# Editing a nanobody against a heavy-metal-associated domain

A glutamate on a loop, beside strands bearing a leucine and an isoleucine, marks this site on a heavy-metal-associated domain-containing protein from Eubacteriales.

Target sequence: MRVFMSKQYLLEGLCCEKCAAKIEKGINQLGGVQKAAVDPETTILSIDFKPDATADSLFEEIKKIVETNDPDVVIKNGVA

Starting nanobody: EVQLVESGGGLVQAGGSLRLSCVASGINIEGRLMAWYRQPPGNERDWVATIRNDRSGYADSVKGRFTVSRDNAKNTLYLQMNSLEPEDTATYYCWDQKGNIWGQGTLVTVSS

The two are predicted to dock like this:
Amino acid sequence: MRVFMSKQYLLEGLCCEKCAAKIEKGINQLGGVQKAAVDPETTILSIDFKPDATADSLFEEIKKIVETNDPDVVIKNGVA
Amino acid sequence: EVQLVESGGGLVQAGGSLRLSCVASGINIEGRLMAWYRQPPGNERDWVATIRNDRSGYADSVKGRFTVSRDNAKNTLYLQMNSLEPEDTATYYCWDQKGNIWGQGTLVTVSS
Repeated sequence: MRVFMSKQYLLEGLCCEKCAAKIEKGINQLGGVQKAAVDPETTILSIDFKPDATADSLFEEIKKIVETNDPDVVIKNGVA
Repeated sequence: EVQLVESGGGLVQAGGSLRLSCVASGINIEGRLMAWYRQPPGNERDWVATIRNDRSGYADSVKGRFTVSRDNAKNTLYLQMNSLEPEDTATYYCWDQKGNIWGQGTLVTVSS
């Protein structure tokens, strides 16, 4: 039985399905990521993390992938 | 003129519930990407929830406790807030992505 940590991010300013697909592909290749999906209609990035990984430890890599593929996008998480 | 007007904020005890409303005028909300943000006292606005049609997403801090929804017939966006915590204290804003229009905000205060 697998237990996944899941988190959603808003990709503010994402406007292109090709950019969404590139971001999704790049994040899916990260170690520690079980599965990632970008919904271009809502601009929501959803990530399931592997049990030995945390969202906080991967955030800078995720942000870099997002910014590299669409520099106009601001990634938001609603952190308190 | 396009307006978003939030209401439903108030003082509530921790563990309580509130439902916020955002009434839109000058636009039809159907099919649009809309969101709720919040600004805690002395802090920047943070994303809370986003909705388009029947799909929605949530910040980690509210997932499982808050539900965004819409009623196209009333041209109104809702945020149902359950299991409120003092950290949820903020002014809550409704946002229309296409027009980049913000409402005036409605204050939610959660007491411990």

All structures and binding changes come from computational prediction, not measurement. Numbering is sequential along each chain rather than by an antibody scheme.

Initially, the nanobody's CDR1 and CDR2 meet the target's Glu41–Thr42 loop, while framework Tyr37 and Trp47 lie against neighbouring target strands. Each variant is compared with the reference, the best design so far.

## Glycine 57 to alanine

Changing glycine 57 to alanine in CDR2 sharply reduces predicted binding. The glycine only grazes target Gln8 and Ile44, and the variant cannot be placed reliably, so the contacts leave the cost of one methyl group unexplained.

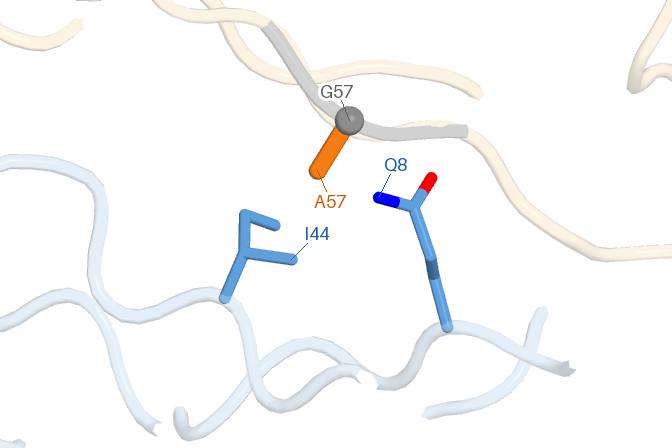
Glycine 57 to alanine, overlaid on the reference pose, with the old residue gray, the new orange, and target Gln8 and Ile44 blue. In every panel, a dashed line is a polar contact in that particular model; the text counts only contacts that most of the models share.

## Threonine 50 to valine

Predicted binding improves with threonine 50 to valine, which enters the reference. Both CDR2 side chains rest on target Leu10 and Ile44, and exchanging a hydroxyl for a methyl probably suits that nonpolar patch. Binder Asp46 also replaces Ser61 in hydrogen bonding to the target's Gly78 backbone.

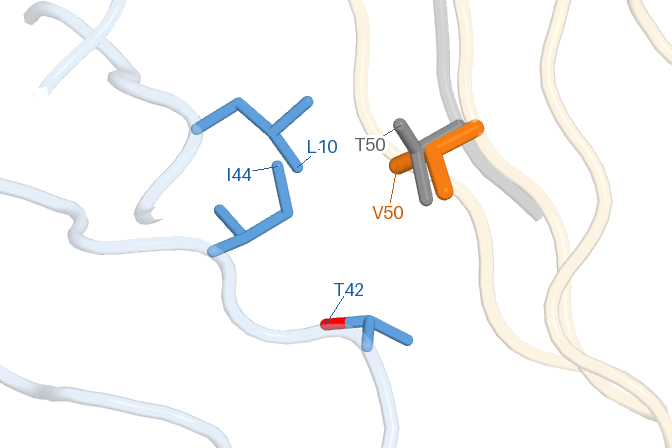
Threonine 50 to valine, with target Leu10, Thr42 and Ile44.

## Asparagine 53 to glutamate

Editing asparagine 53 to glutamate leaves predicted binding essentially unchanged, and the reference stands. Neither residue at this CDR2 position makes lasting contact with the target, which may explain why the charge is tolerated.

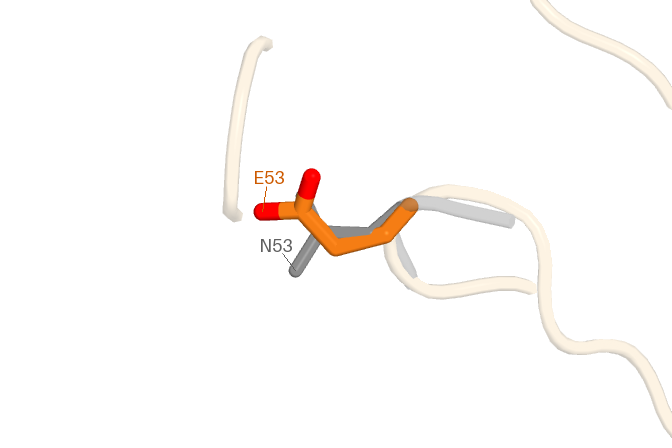
Asparagine 53 to glutamate, with no target residue near enough to draw.

## Leucine 33 to valine and arginine 55 to tyrosine

Together, leucine 33 to valine and arginine 55 to tyrosine are predicted to be very harmful. Both original residues, in CDR1 and CDR2 respectively, touch target Thr42, and the arginine forms a salt bridge with target Asp39. No dependable complex emerges; shorter reach, lost charge or both could be responsible.

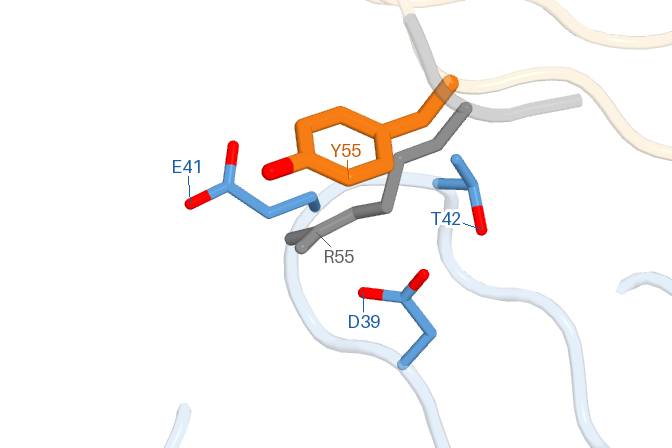
Arginine 55 to tyrosine, with target Asp39, Glu41 and Thr42.

## Arginine 55 to threonine

Changing arginine 55 to threonine reduces predicted binding. Threonine still meets target Thr42 but cannot form the salt bridge to Asp39, suggesting that a long, positive side chain matters beside this acidic surface.

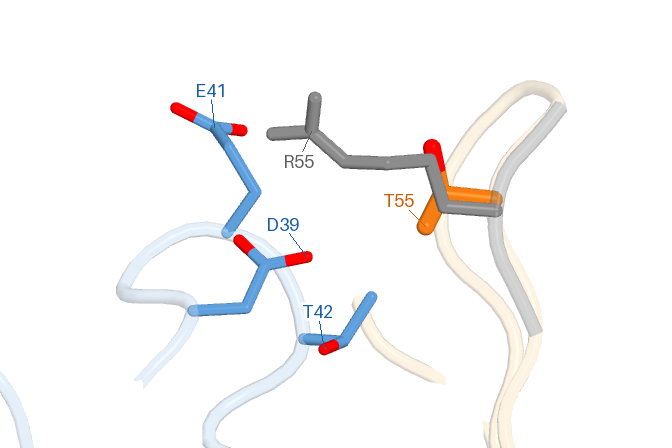
Arginine 55 to threonine, with target Asp39, Glu41 and Thr42.

## Valine 50 to methionine and glycine 57 to serine

Predicted binding falls steeply when valine 50 to methionine accompanies glycine 57 to serine. The valine sits on target Leu10 and Ile44, and the glycine skims Gln8 and Ile44. Larger residues might crowd this patch, but the variant's placement is uncertain and the edits cannot be separated.

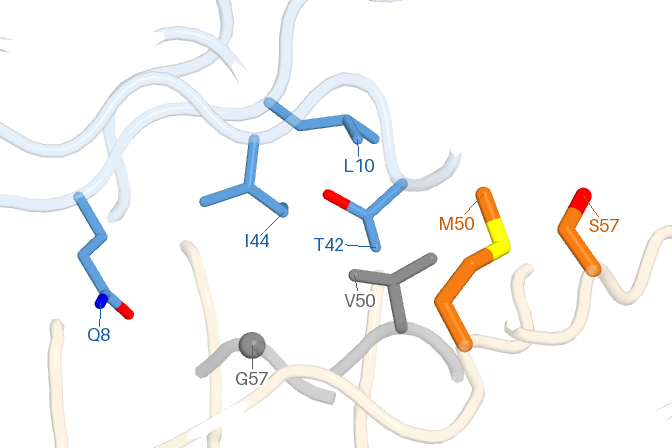
Valine 50 to methionine and glycine 57 to serine, with target Gln8, Leu10, Thr42 and Ile44.

## Leucine 33 to asparagine

The edit leucine 33 to asparagine greatly reduces predicted binding. Leucine lies against target Thr42, whereas the variant finds no convincing position. Asparagine is similar in size but polar, so the loss probably reflects a need for nonpolar contact.

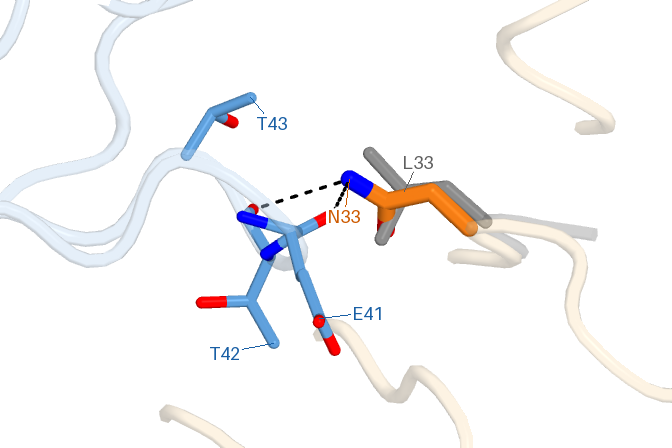
Leucine 33 to asparagine, with target Glu41, Thr42 and Thr43.

## Leucine 33 to arginine and arginine 55 to glycine

Combining leucine 33 to arginine with arginine 55 to glycine is predicted to be strongly harmful. The pair replaces two side chains that touch target Thr42, one also bridging to Asp39. It yields no trustworthy complex, and neither edit can be singled out.

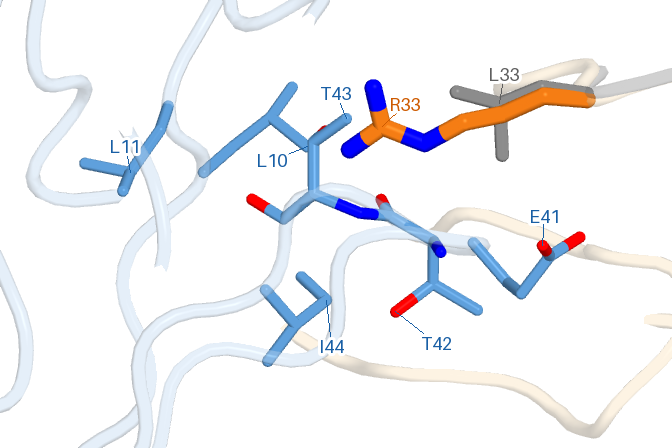
Leucine 33 to arginine, overlaid on the reference pose, with target Leu10, Leu11 and Glu41 through Ile44.

## Glycine 57 to aspartate

With glycine 57 to aspartate, predicted binding is reduced. Aspartate gains a hydrogen bond to target Gln8, but the backbone of binder Tyr58 loses its own, and framework contacts shift around target Gly78. The new bond may not repay these changes or the cost of putting a charge near target Ile44.

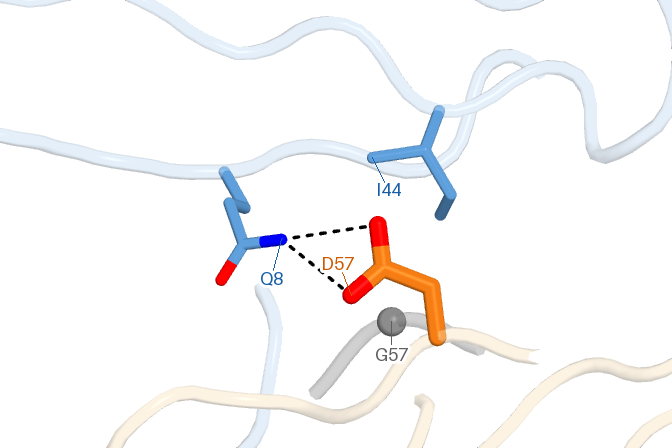
Glycine 57 to aspartate, with target Gln8 and Ile44.

## Leucine 33 to glycine and valine 50 to leucine

Pairing leucine 33 to glycine with valine 50 to leucine lowers predicted binding. Glycine gives up contact with target Thr42, which binder Leu50 now reaches along with target Leu10 and Ile44. This apparently fails to compensate, and framework hydrogen bonds to the backbone of target Lys76 and Gly78 also disappear.

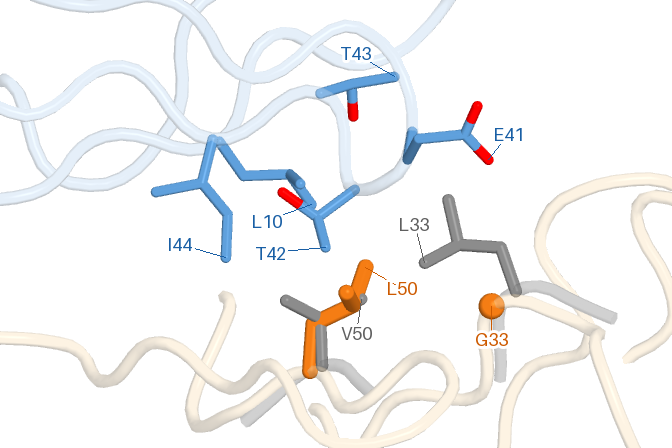
Leucine 33 to glycine and valine 50 to leucine, with target Leu10 and Glu41 through Ile44.

## Arginine 52 to lysine

Changing arginine 52 to lysine in CDR2 is predicted to be harmless, though it is not carried forward. Lysine keeps the packing and salt bridge with target Glu41 but loses a hydrogen bond to its backbone, so that bond appears dispensable.

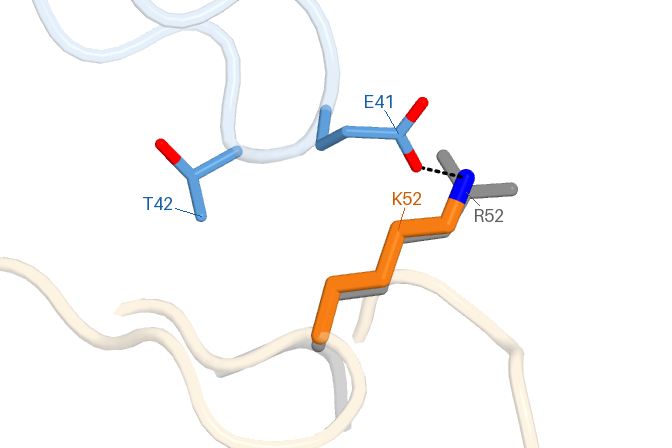
Arginine 52 to lysine, with target Glu41 and Thr42.

## Arginine 52 to alanine and asparagine 53 to glutamate

Arginine 52 to alanine with asparagine 53 to glutamate improves predicted binding, and both join Val50 in the reference. Alanine gives up the salt bridge and settles against target Glu41 and Thr42. The backbones of binder Glu53 and Asp54 now hydrogen bond to Glu41, despite the like charge of Asp54.

A small residue may let the loops fit more closely. The glutamate edit is neutral alone, which points to alanine, although the two could cooperate.

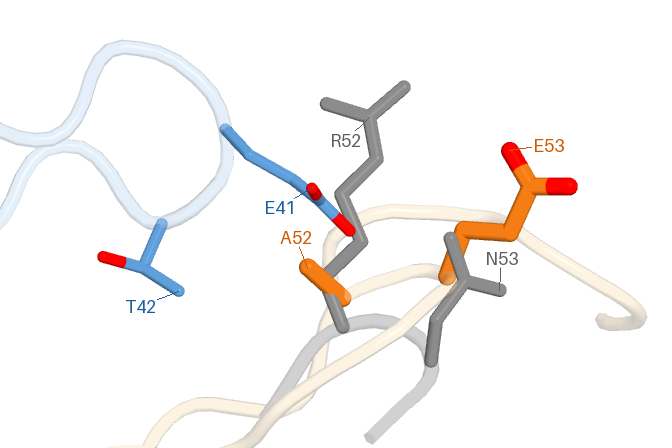
Arginine 52 to alanine and asparagine 53 to glutamate, with target Glu41 and Thr42.

## Leucine 33 to isoleucine

Predicted binding is reduced by leucine 33 to isoleucine. Packing against target Thr42 gives way to a faint touch on Glu41. Because these side chains are nonpolar isomers, shape seems to matter here as well as polarity.

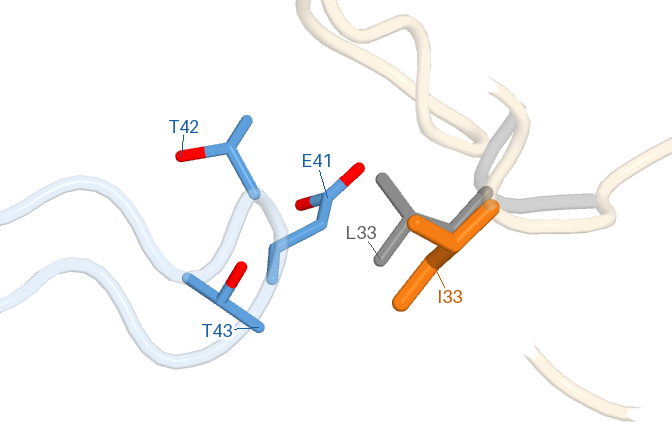
Leucine 33 to isoleucine, with target Glu41, Thr42 and Thr43.

## Valine 50 to arginine

The edit valine 50 to arginine is predicted to be severely harmful. Valine contacts target Ile44 in the reference, while the variant has no reliable docking. A long, charged side chain probably fits poorly against this nonpolar patch.

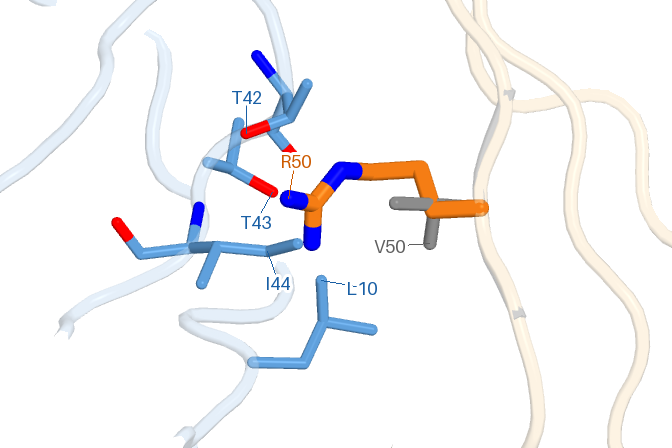
Valine 50 to arginine, overlaid on the reference pose, with target Leu10, Thr42, Thr43 and Ile44.

## Alanine 52 to glutamine

Changing alanine 52 to glutamine greatly reduces predicted binding. Glutamine contacts target Glu41 but no longer Thr42, and binder Glu53 loses its backbone hydrogen bond to Glu41. It may spoil the close fit of alanine without offering the salt bridge of arginine or lysine.

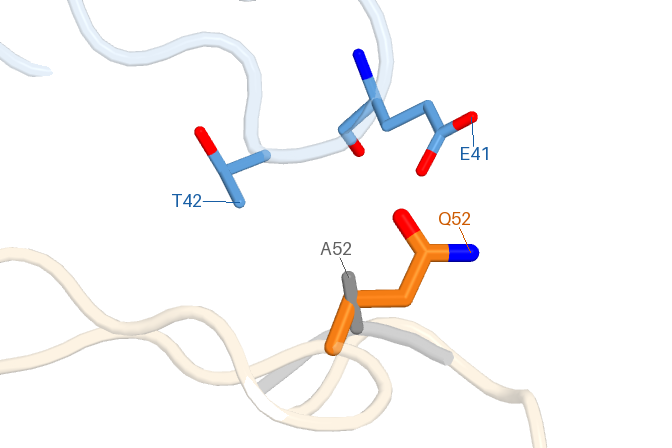
Alanine 52 to glutamine, with target Glu41 and Thr42.

## Glycine 57 to valine

The edit glycine 57 to valine is predicted to be helpful and is added to the reference. Where glycine merely brushes target Ile44, valine packs against both Thr42 and Ile44, plausibly extending the nonpolar contact. The backbone of binder Arg45 also gains a hydrogen bond to target Lys76.

Size alone therefore cannot explain the earlier alanine result. Valine may reach surface that alanine cannot, or the intervening edits at 52 and 53 may alter what fits.

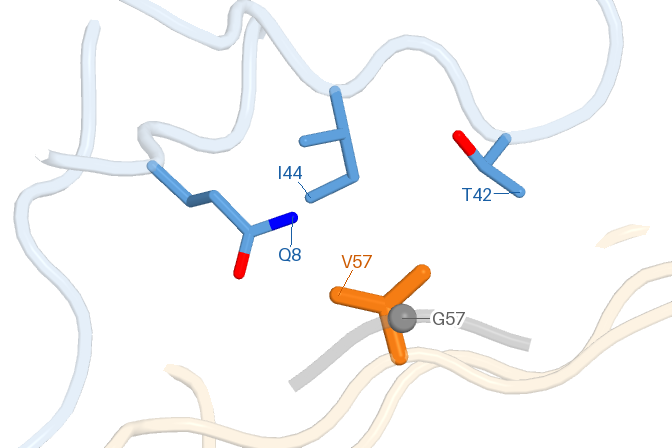
Glycine 57 to valine, with target Gln8, Thr42 and Ile44.

## Alanine 59 to leucine

Predicted binding declines with alanine 59 to leucine in CDR2. Alanine touches target Gly78 and Val79, while leucine keeps only Gly78. Binder Trp47 also loses its backbone-to-backbone hydrogen bond with Val79, suggesting that the added bulk displaces the target's tail.

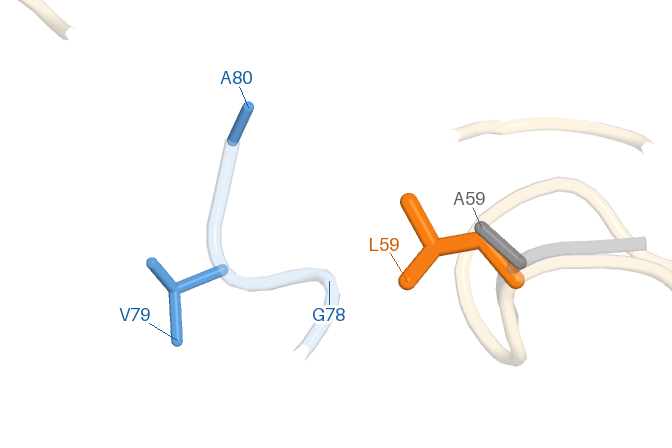
Alanine 59 to leucine, with target Gly78, Val79 and Ala80.

## Tyrosine 58 to phenylalanine

After tyrosine 58 to phenylalanine, predicted binding is about the same, and the reference is retained. Either CDR2 residue makes only glancing contact with target Gln8, so the hydroxyl seems unimportant. Binder Glu53 and Asp54 lose their backbone hydrogen bonds to target Glu41, a caution against treating those bonds as essential.

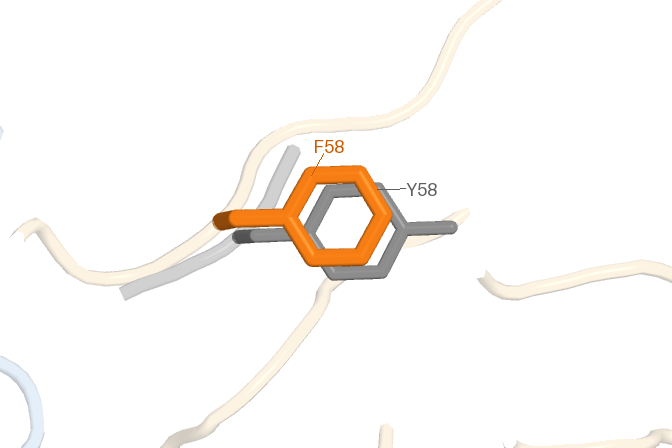
Tyrosine 58 to phenylalanine, with no target residue near enough to draw.

## Alanine 52 to asparagine and tryptophan 95 to histidine

Alanine 52 to asparagine together with tryptophan 95 to histidine reduces predicted binding. Asparagine loosens the contact with target Glu41 and Thr42, and histidine in CDR3 loses tryptophan's slight touch on target Leu10. Binder Tyr37 also stops packing against Leu10. Either edit could contribute.

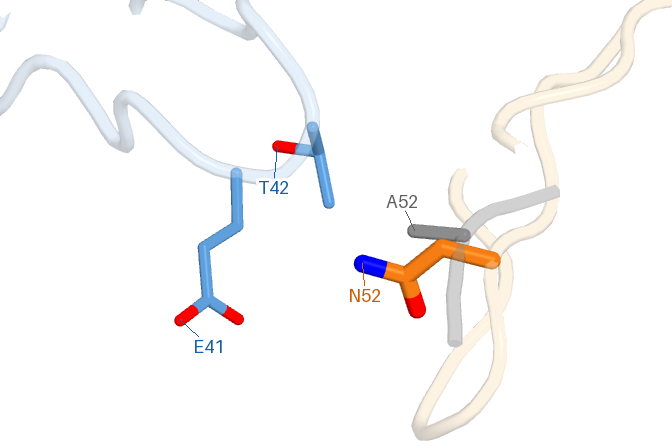
Alanine 52 to asparagine, with target Glu41 and Thr42.

## The final design and what the target favors

The best design combines threonine 50 to valine, arginine 52 to alanine, asparagine 53 to glutamate and glycine 57 to valine. Its predicted binding is greatly improved over the start, and its interface is modelled with confidence.

Final sequence: EVQLVESGGGLVQAGGSLRLSCVASGINIEGRLMAWYRQPPGNERDWVAVIAEDRSVYADSVKGRFTVSRDNAKNTLYLQMNSLEPEDTATYYCWDQKGNIWGQGTLVTVSS

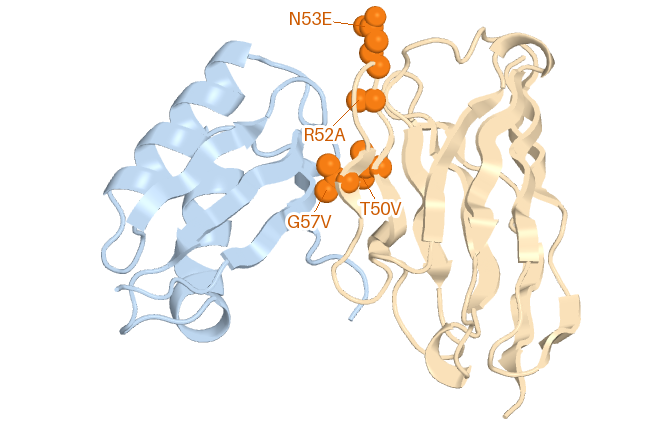
The final complex, with the target pale blue, the binder pale orange and the side chains changed from the start as orange spheres.

The predictions favor compact nonpolar side chains over target Leu10, Thr42 and Ile44, supplied by binder Val50 and Val57, the latter tested only alongside Ala52 and Glu53. Around the target's Glu41 loop, they favor leucine at binder position 33, alanine at 52, and arginine at 55, which finally forms salt bridges with target Asp39 and Glu41.

The unedited framework supplies much of the remaining modelled interface. Binder Tyr37 meets target Leu10 and Glu12, while Asp46 and Trp47 hold the target's tail, beside which binder position 59 favors alanine over leucine. Positions 53 and 58 tolerate the edits tried.

The predictions argue against replacing binder Leu33, removing the charge at 55, or introducing arginine at 50, glutamine at 52 or aspartate at 57. Alanine at 57 is also disfavored, at least in the starting design.